The target is a 2OG-Fe(II) oxygenase from Nostoc sp.: MLNLDTIRNATVYEFPYRWAFIQNALTKEDSLQLARTYPSIDQFQEFHWEGNGFFDRKPAYCTLKDIARIQKFRKDLWKSVESGKISSSYENLNESWQKFITNLLSPAHREAIGDLLRLNLKDHITRVSFRRLRPKHFGRTPHTDFRSGTTVTQLYFFNQEWQSDWGGCFQVLASENPESVICEVPPILNTSVAIVFSENSWHMGTPVAPHAPDDRLFLLVTYWQPYLSSSVPK

The starting design is a 73-residue minibinder: GLSEEERKEFEKELEKLRKAFEKVSKDFRRRLKKHGKFNPEPLAKIIDKFQPKFEKIYKKYKKLMKRFKKLLK

This is the structural model for those sequences.
Amino acid sequence: MLNLDTIRNATVYEFPYRWAFIQNALTKEDSLQLARTYPSIDQFQEFHWEGNGFFDRKPAYCTLKDIARIQKFRKDLWKSVESGKISSSYENLNESWQKFITNLLSPAHREAIGDLLRLNLKDHITRVSFRRLRPKHFGRTPHTDFRSGTTVTQLYFFNQEWQSDWGGCFQVLASENPESVICEVPPILNTSVAIVFSENSWHMGTPVAPHAPDDRLFLLVTYWQPYLSSSVPK
Amino acid sequence: GLSEEERKEFEKELEKLRKAFEKVSKDFRRRLKKHGKFNPEPLAKIIDKFQPKFEKIYKKYKKLMKRFKKLLK
Repeated sequence: MLNLDTIRNATVYEFPYRWAFIQNALTKEDSLQLARTYPSIDQFQEFHWEGNGFFDRKPAYCTLKDIARIQKFRKDLWKSVESGKISSSYENLNESWQKFITNLLSPAHREAIGDLLRLNLKDHITRVSFRRLRPKHFGRTPHTDFRSGTTVTQLYFFNQEWQSDWGGCFQVLASENPESVICEVPPILNTSVAIVFSENSWHMGTPVAPHAPDDRLFLLVTYWQPYLSSSVPK
Repeated sequence: GLSEEERKEFEKELEKLRKAFEKVSKDFRRRLKKHGKFNPEPLAKIIDKFQPKFEKIYKKYKKLMKRFKKLLK
């Protein structure tokens, strides 16, 4: 389903930190099928974190291998597996989405992202979750996610049409100042953005305007370090 | 410590860089708004055009901050 060569050959930027803009990772037909069947709002729960709000669909997805690695080496995440917030089961998704999630969780996809960003992600845990921002939702304030335990965050976007005055954009920032915008990436279908976390990886999502006719639809793919120093086996 | 002349020169150079950054950022946003409907190919071309401009200003800023930090010692 995913074109890994398209991903590997995407444009990488070094300013203000390493990030990438990927387009046409899917065929037009596959991308339209996914967009038309994006999970409806009734499958989502509202989540608040540090004054931010977004809709998250549970469970997030990991492979069976990564579930086992979380149990052994990432006990800080094990409760999320036990509570069903992280699962390897896709039975609540249609066939197209199950195939896409399987492709996103594959070693091949993770390694293609690693090749693009010039990082060794071979042993990273991959987690996939559905996200949605509604009109009137606030985005997040500027943040870096440095020291979050993730190395890369990647977003796949699913809105078939979006206009610049509707907000809901991913912003690459030069600093903690929300005016320091370097780039805005609207949630346009068959596009993706990836950022490498560092002490300077400032970014945010802007609010979806009250007059926007649709929710901002995106998939969050995160690549987590496989070990915490305290959890390394003896 | 910095002399009064050194401090004023630093602030003047810093303000010059902030104004240059603001101008480039406003031009970028104007281009993005004129697009209307986002098409990935035109968006990528706009990003590619503006990244070197932002990078050039940021490199000057990093050099200025390094010099200022050295002078404070």

The site is mostly strands and loops. The binder's first helix runs along target residues 180 to 184 and reaches toward W162, while its second lies across the target's aromatic Y13, F15, W19 and F21. All structures and binding effects here are computed, not measured. Each round mutates the best design so far, called the parent.

Round 1 pairs L32->H with D48->Y. Binder L32 grazes target S164 and E184, and D48 hydrogen-bonds to target Y13. Predicted binding is reduced, and the variant cannot be placed reliably. Losing the hydrogen bond may matter, but either mutation could be responsible.

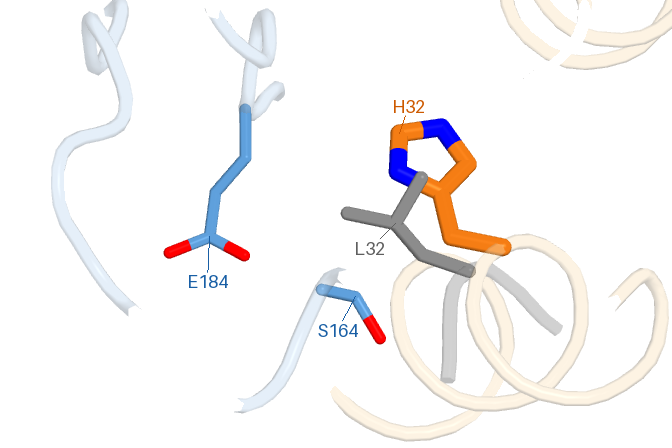
L32->H beside target S164 and E184, with the old side chain gray, the new one orange and target residues blue. Each close-up shows one of several predicted models, with close polar atoms joined by dashes; the description keeps to bonds found in a majority of the models.

Round 2 tries F38->P at the end of the first helix, where the phenylalanine rests against target W162, Q163, S164, P186 and I188. The mutation is predicted to be tolerated, though the parent stays. Proline makes no lasting contact, but new interactions elsewhere, including a salt bridge from binder R29 to target E184, may compensate.

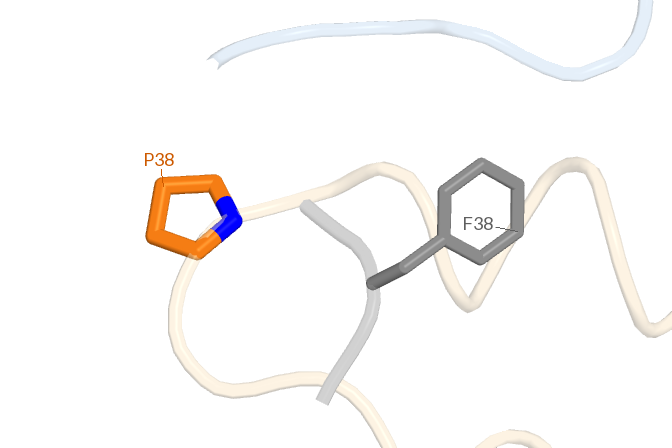
F38->P, with the old binder laid onto the new pose and no target residue near enough to draw.

Round 3 replaces the same ring, with the same neighbors, through F38->M. Predicted affinity rises, and this becomes the parent. Methionine keeps those contacts, and its backbone hydrogen-bonds to that of target W162. A flexible hydrophobic chain may let the backbones settle closer.

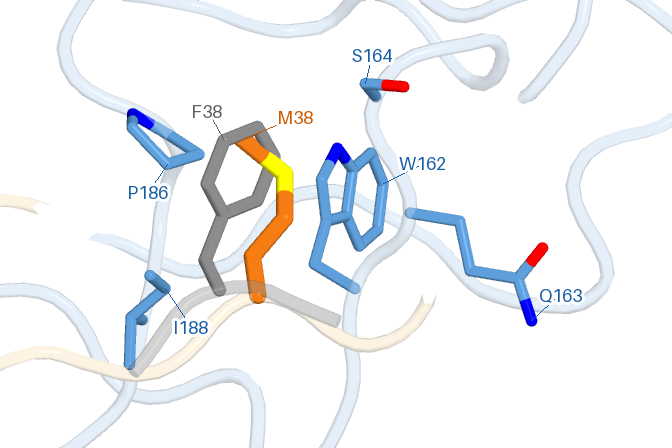
F38->M among target W162, Q163, S164, P186 and I188.

Round 4 makes A44->V and Y58->V in the second helix, where the old residues touch target F21 and F15, respectively. The pair ranks better and is carried forward. V44 adds a contact with target T11 and V58 still reaches F15, although the backbone bond from binder M38 disappears. Fuller packing at position 44 is a plausible reason, but neither mutation is tested alone.

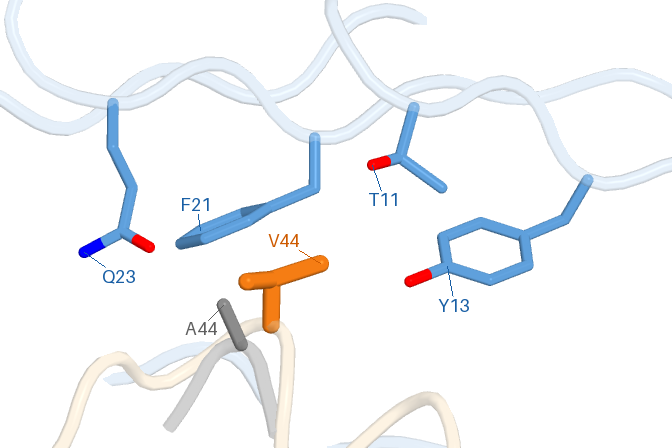
A44->V with target T11, Y13, F21 and Q23.

Round 5 brings F28->L to the first helix, whose ring here lies against target C183 and E184. It comes out behind in the prediction. Leucine touches target I182 instead, suggesting that it cannot cover this stretch of strand as a broad, flat ring does.

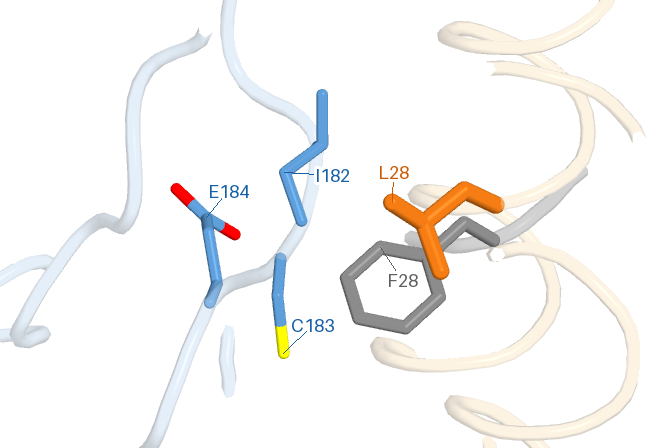
F28->L beside target I182, C183 and E184.

Round 6 tests E55->I, at a second-helix glutamate that leans on target F15. Predicted affinity falls sharply. Isoleucine still touches F15, and the small changes elsewhere, such as binder V44 leaving target T11, do not explain so large a drop.

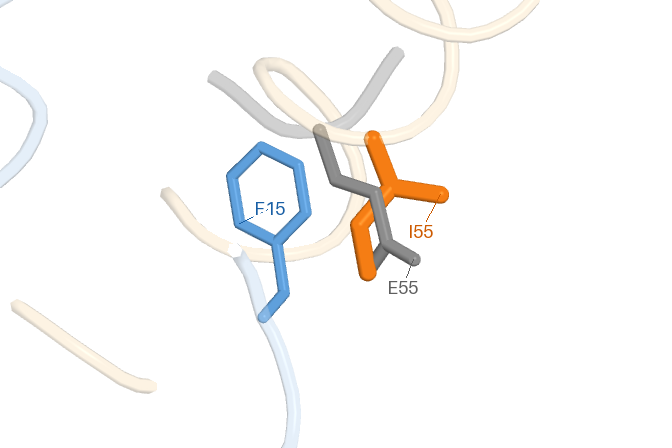
E55->I next to target F15.

Round 7 combines P42->Q with F54->V. The proline, in the binder's connecting loop, just brushes target Q23, while F54 in the second helix meets target F15 and I182. The variant ranks worse. Q42 finds no stable partner, V54 keeps both neighbors, and binder V44 and I47 lose target T11 and F21, respectively. Valine may fill the space less well, or the loop may miss proline's stiffness.

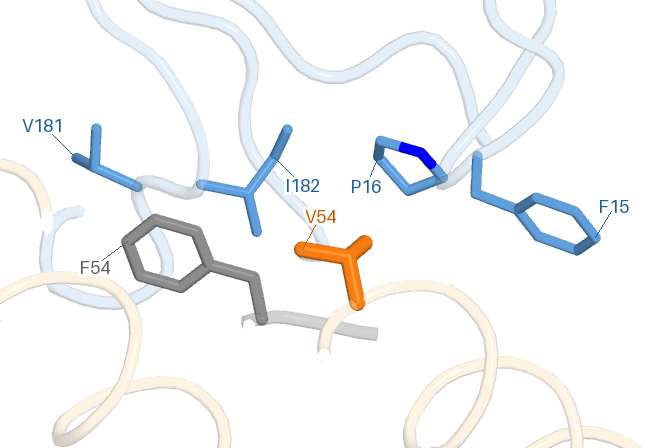
F54->V with target F15, P16, V181 and I182.

Round 8 combines P40->T with F54->M. This loop proline has no persistent target contact in the parent, and F54 again sits against target F15 and I182. The pair is predicted to be advantageous, and both mutations are kept. T40 stays clear of the target, while M54 retains only I182. Methionine may fit more comfortably or the loop may relax; the contacts do not settle it.

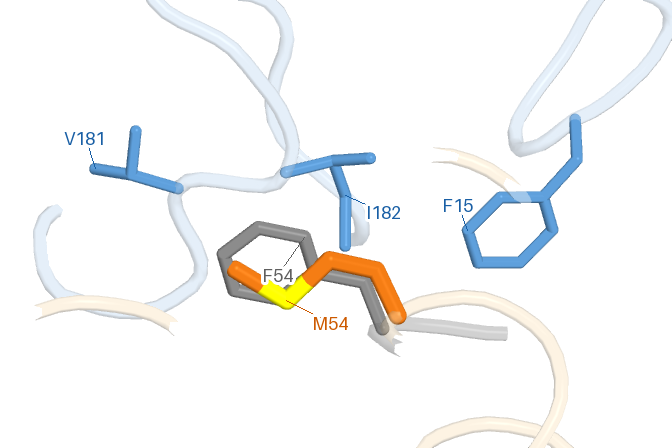
F54->M with target F15, V181 and I182.

Round 9 introduces R18->Y, at a first-helix arginine with no regular partner on the target. Predicted binding is essentially unchanged, and the parent keeps arginine. Tyrosine finds no partner either, which probably explains the indifference.

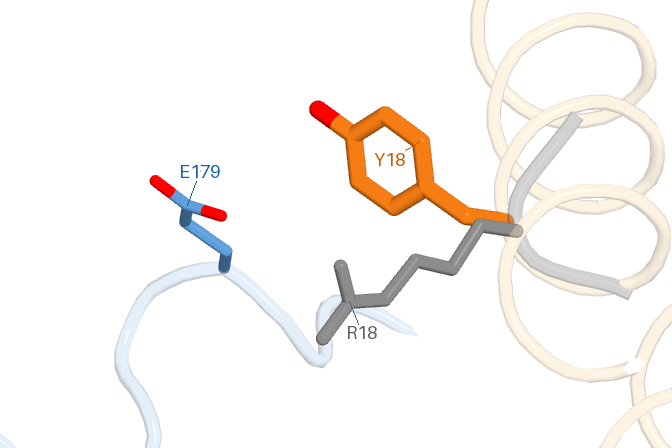
R18->Y near target E179.

Round 10 makes V44->Y and I47->A in the second helix. V44 touches target F21 and Q23, and I47 nestles among target Y13, W19, F21 and C183. The design ranks far worse, with no dependable bound arrangement. Alanine could leave a hollow in the hydrophobic patch, and tyrosine could crowd its edge, but the effects cannot be separated.

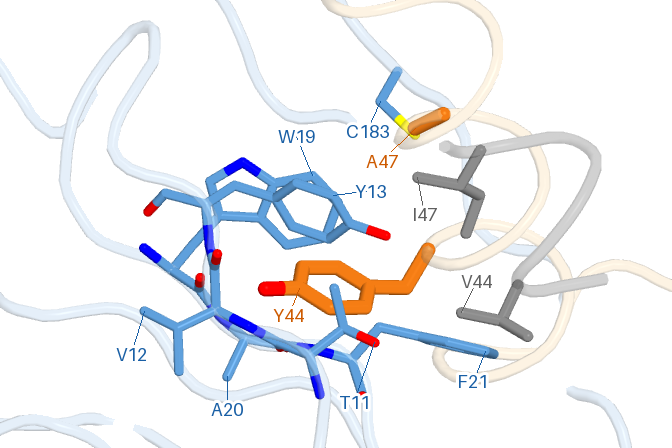
V44->Y and I47->A laid onto the parent's pose, with target residues including T11, Y13, W19, F21 and C183.

Round 11 returns to the ring over target C183 and E184 with F28->D. Predicted binding is greatly reduced, and the binder's position becomes uncertain. Aspartate removes the nonpolar surface and would put a negative charge near E184, both likely penalties.

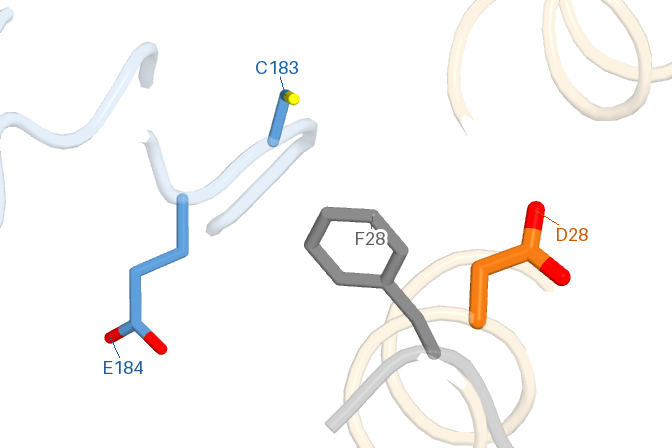
F28->D beside target C183 and E184.

Round 12 joins K33->Y to E55->I. In the first helix, K33 makes a backbone hydrogen bond with target S164 and touches D165, while E55 rests on target F15. The pair is predicted to be severely damaging, and no trustworthy pose emerges. E55->I was costly alone and may be enough to account for this, leaving the tyrosine's share unknown.

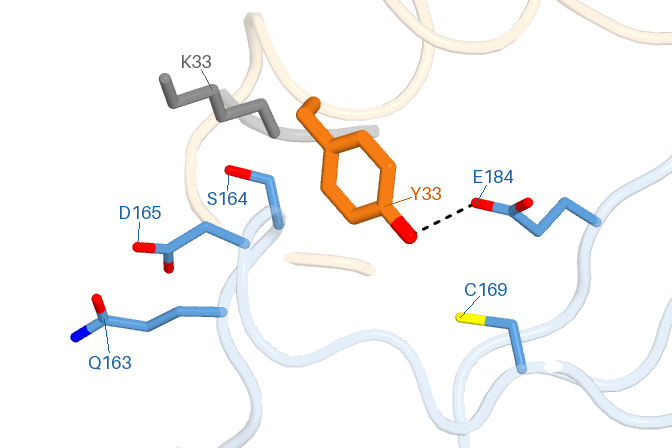
K33->Y with target Q163, S164, D165, C169 and E184.

Round 13 tries F50->N, at a second-helix phenylalanine with no sustained target contact. Predicted binding is improved, making this the parent. Asparagine hydrogen-bonds to the backbone of target I182, and neighboring binder Q51 gains a bond to the backbone of target F15. The small amide seems to satisfy a polar group on the strand that a phenyl ring cannot.

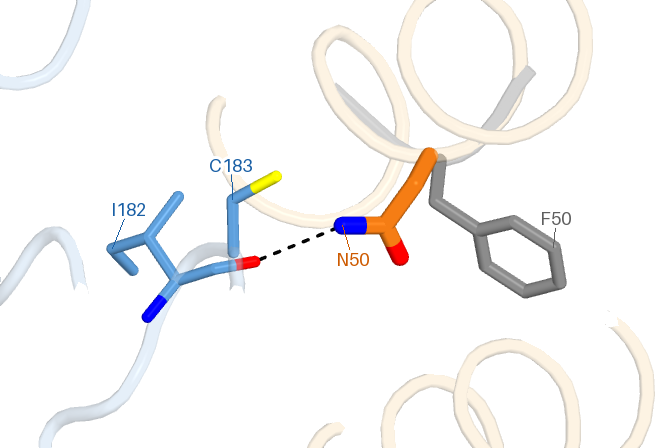
F50->N beside target I182 and C183.

Round 14 mutates the binder's own F21, a first-helix residue touching target S180, with F21->M. It comes out far behind in the prediction. Methionine reaches target N177, E179 and S180, but the pose shifts. Binder L32 and L43 lose target P186, and binder E22 approaches the similarly negative E179 of the target. The rigid ring may help hold the helix in place.

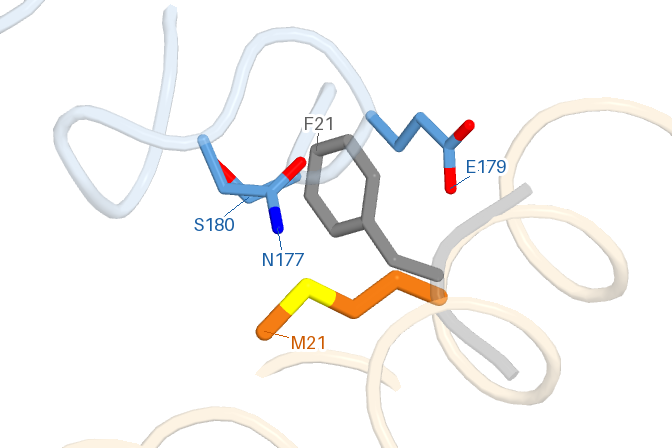
F21->M near target N177, E179 and S180, with the old binder laid onto the new pose.

Round 15 couples F21->M with D48->A, replacing the ring on target S180 and the aspartate bonded to target Y13. Predicted affinity falls steeply. The pose shifts, M21 touches target E179 and S180, and A48 contacts nothing consistently. Since F21->M alone does comparable harm, the cost of losing the hydrogen bond is unclear.

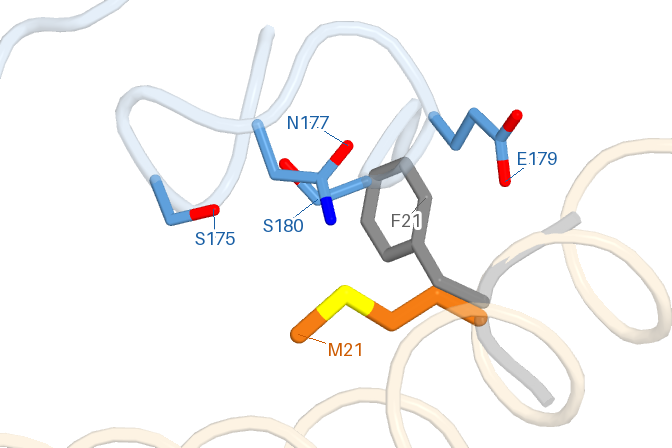
F21->M near target S175, N177, E179 and S180, with the old binder laid onto the new pose.

Round 16 couples F21->M, again opposite target S180, with Q51->M. The glutamine lies against target Y13 and W19 and bonds to the backbone of F15. This variant ranks far worse. M51 spreads across target Y13, F15, W19, I182 and C183 but gives up the hydrogen bond, and M21 has no steady partner. Binder L32 loses target E184, as in both other F21->M variants, pointing to the missing ring as a shared cause.

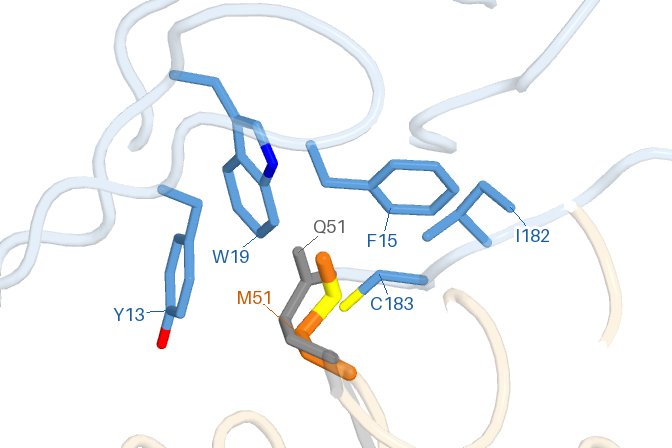
Q51->M among target Y13, F15, W19, I182 and C183.

Round 17 applies R18->Y to the parent that now carries N50, where the arginine still lacks a lasting target contact. The mutation is predicted to be strongly damaging. Tyrosine hydrogen-bonds to target N177 and touches E179, while binder L32 loses target S164, E184 and P186. Unlike in round 9, the tyrosine engages the target, perhaps at the expense of packing farther along the helix.

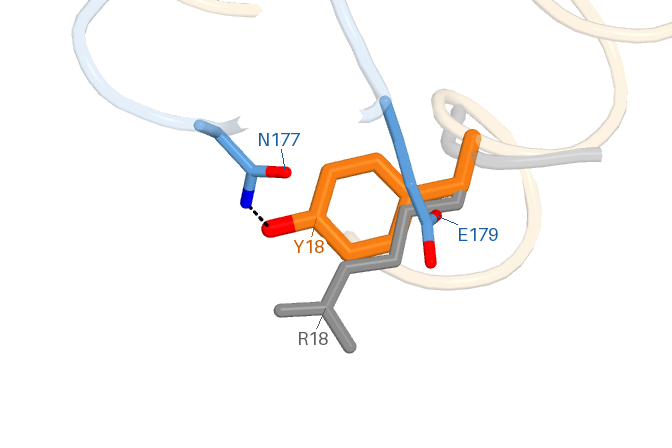
R18->Y near target N177 and E179, with the old binder laid onto the new pose.

The best design is the one from round 13, carrying F38->M, P40->T, A44->V, F50->N, F54->M and Y58->V. It ranks far better than the start, and its interface is predicted with confidence.

Its sequence is: GLSEEERKEFEKELEKLRKAFEKVSKDFRRRLKKHGKMNTEPLVKIIDKNQPKMEKIVKKYKKLMKRFKKLLK

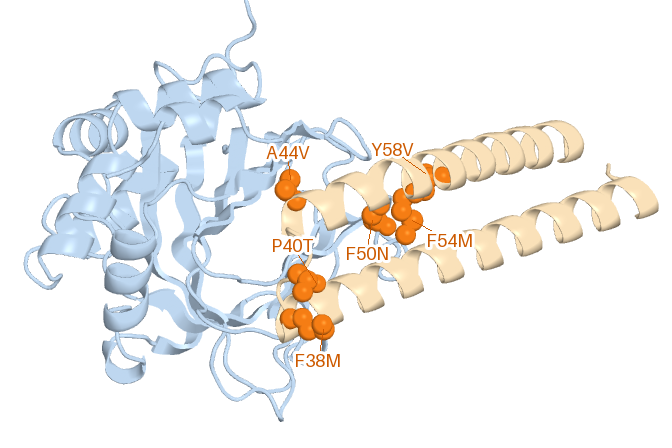
The whole final complex, with the target pale blue, the binder pale orange and side chains that differ from the start as orange spheres.

On the binder's first helix, the predictions favor aromatic rings at positions 21 and 28, the former against target S180 and the latter over C183 and E184. Binder R29 supplies a salt bridge to target E184, and L32 covers target S164, E184 and P186. Methionine is preferred at binder position 38, although it has no steady contact in the final complex.

On the second helix, they favor aliphatic side chains against the target's hydrophobic surface: L43 and V44 on target F21, I47 amid the aromatic cluster, M54 on target I182 and V58 on target F15. The evidence for these comes from contacts and paired mutations. Polar residues belong among them, with D48 bonding to target Y13, the amides N50 and Q51 bonding to the target backbone, and glutamate preferred over isoleucine at 55.

The predictions argue against shrinking or charging binder F28, swapping binder F21 for methionine, or combining a bulky residue at 44 with a small one at 47. They also caution against chasing contacts around target N177 and E179, since gains there repeatedly come with lost packing at binder L32 and much weaker predicted binding.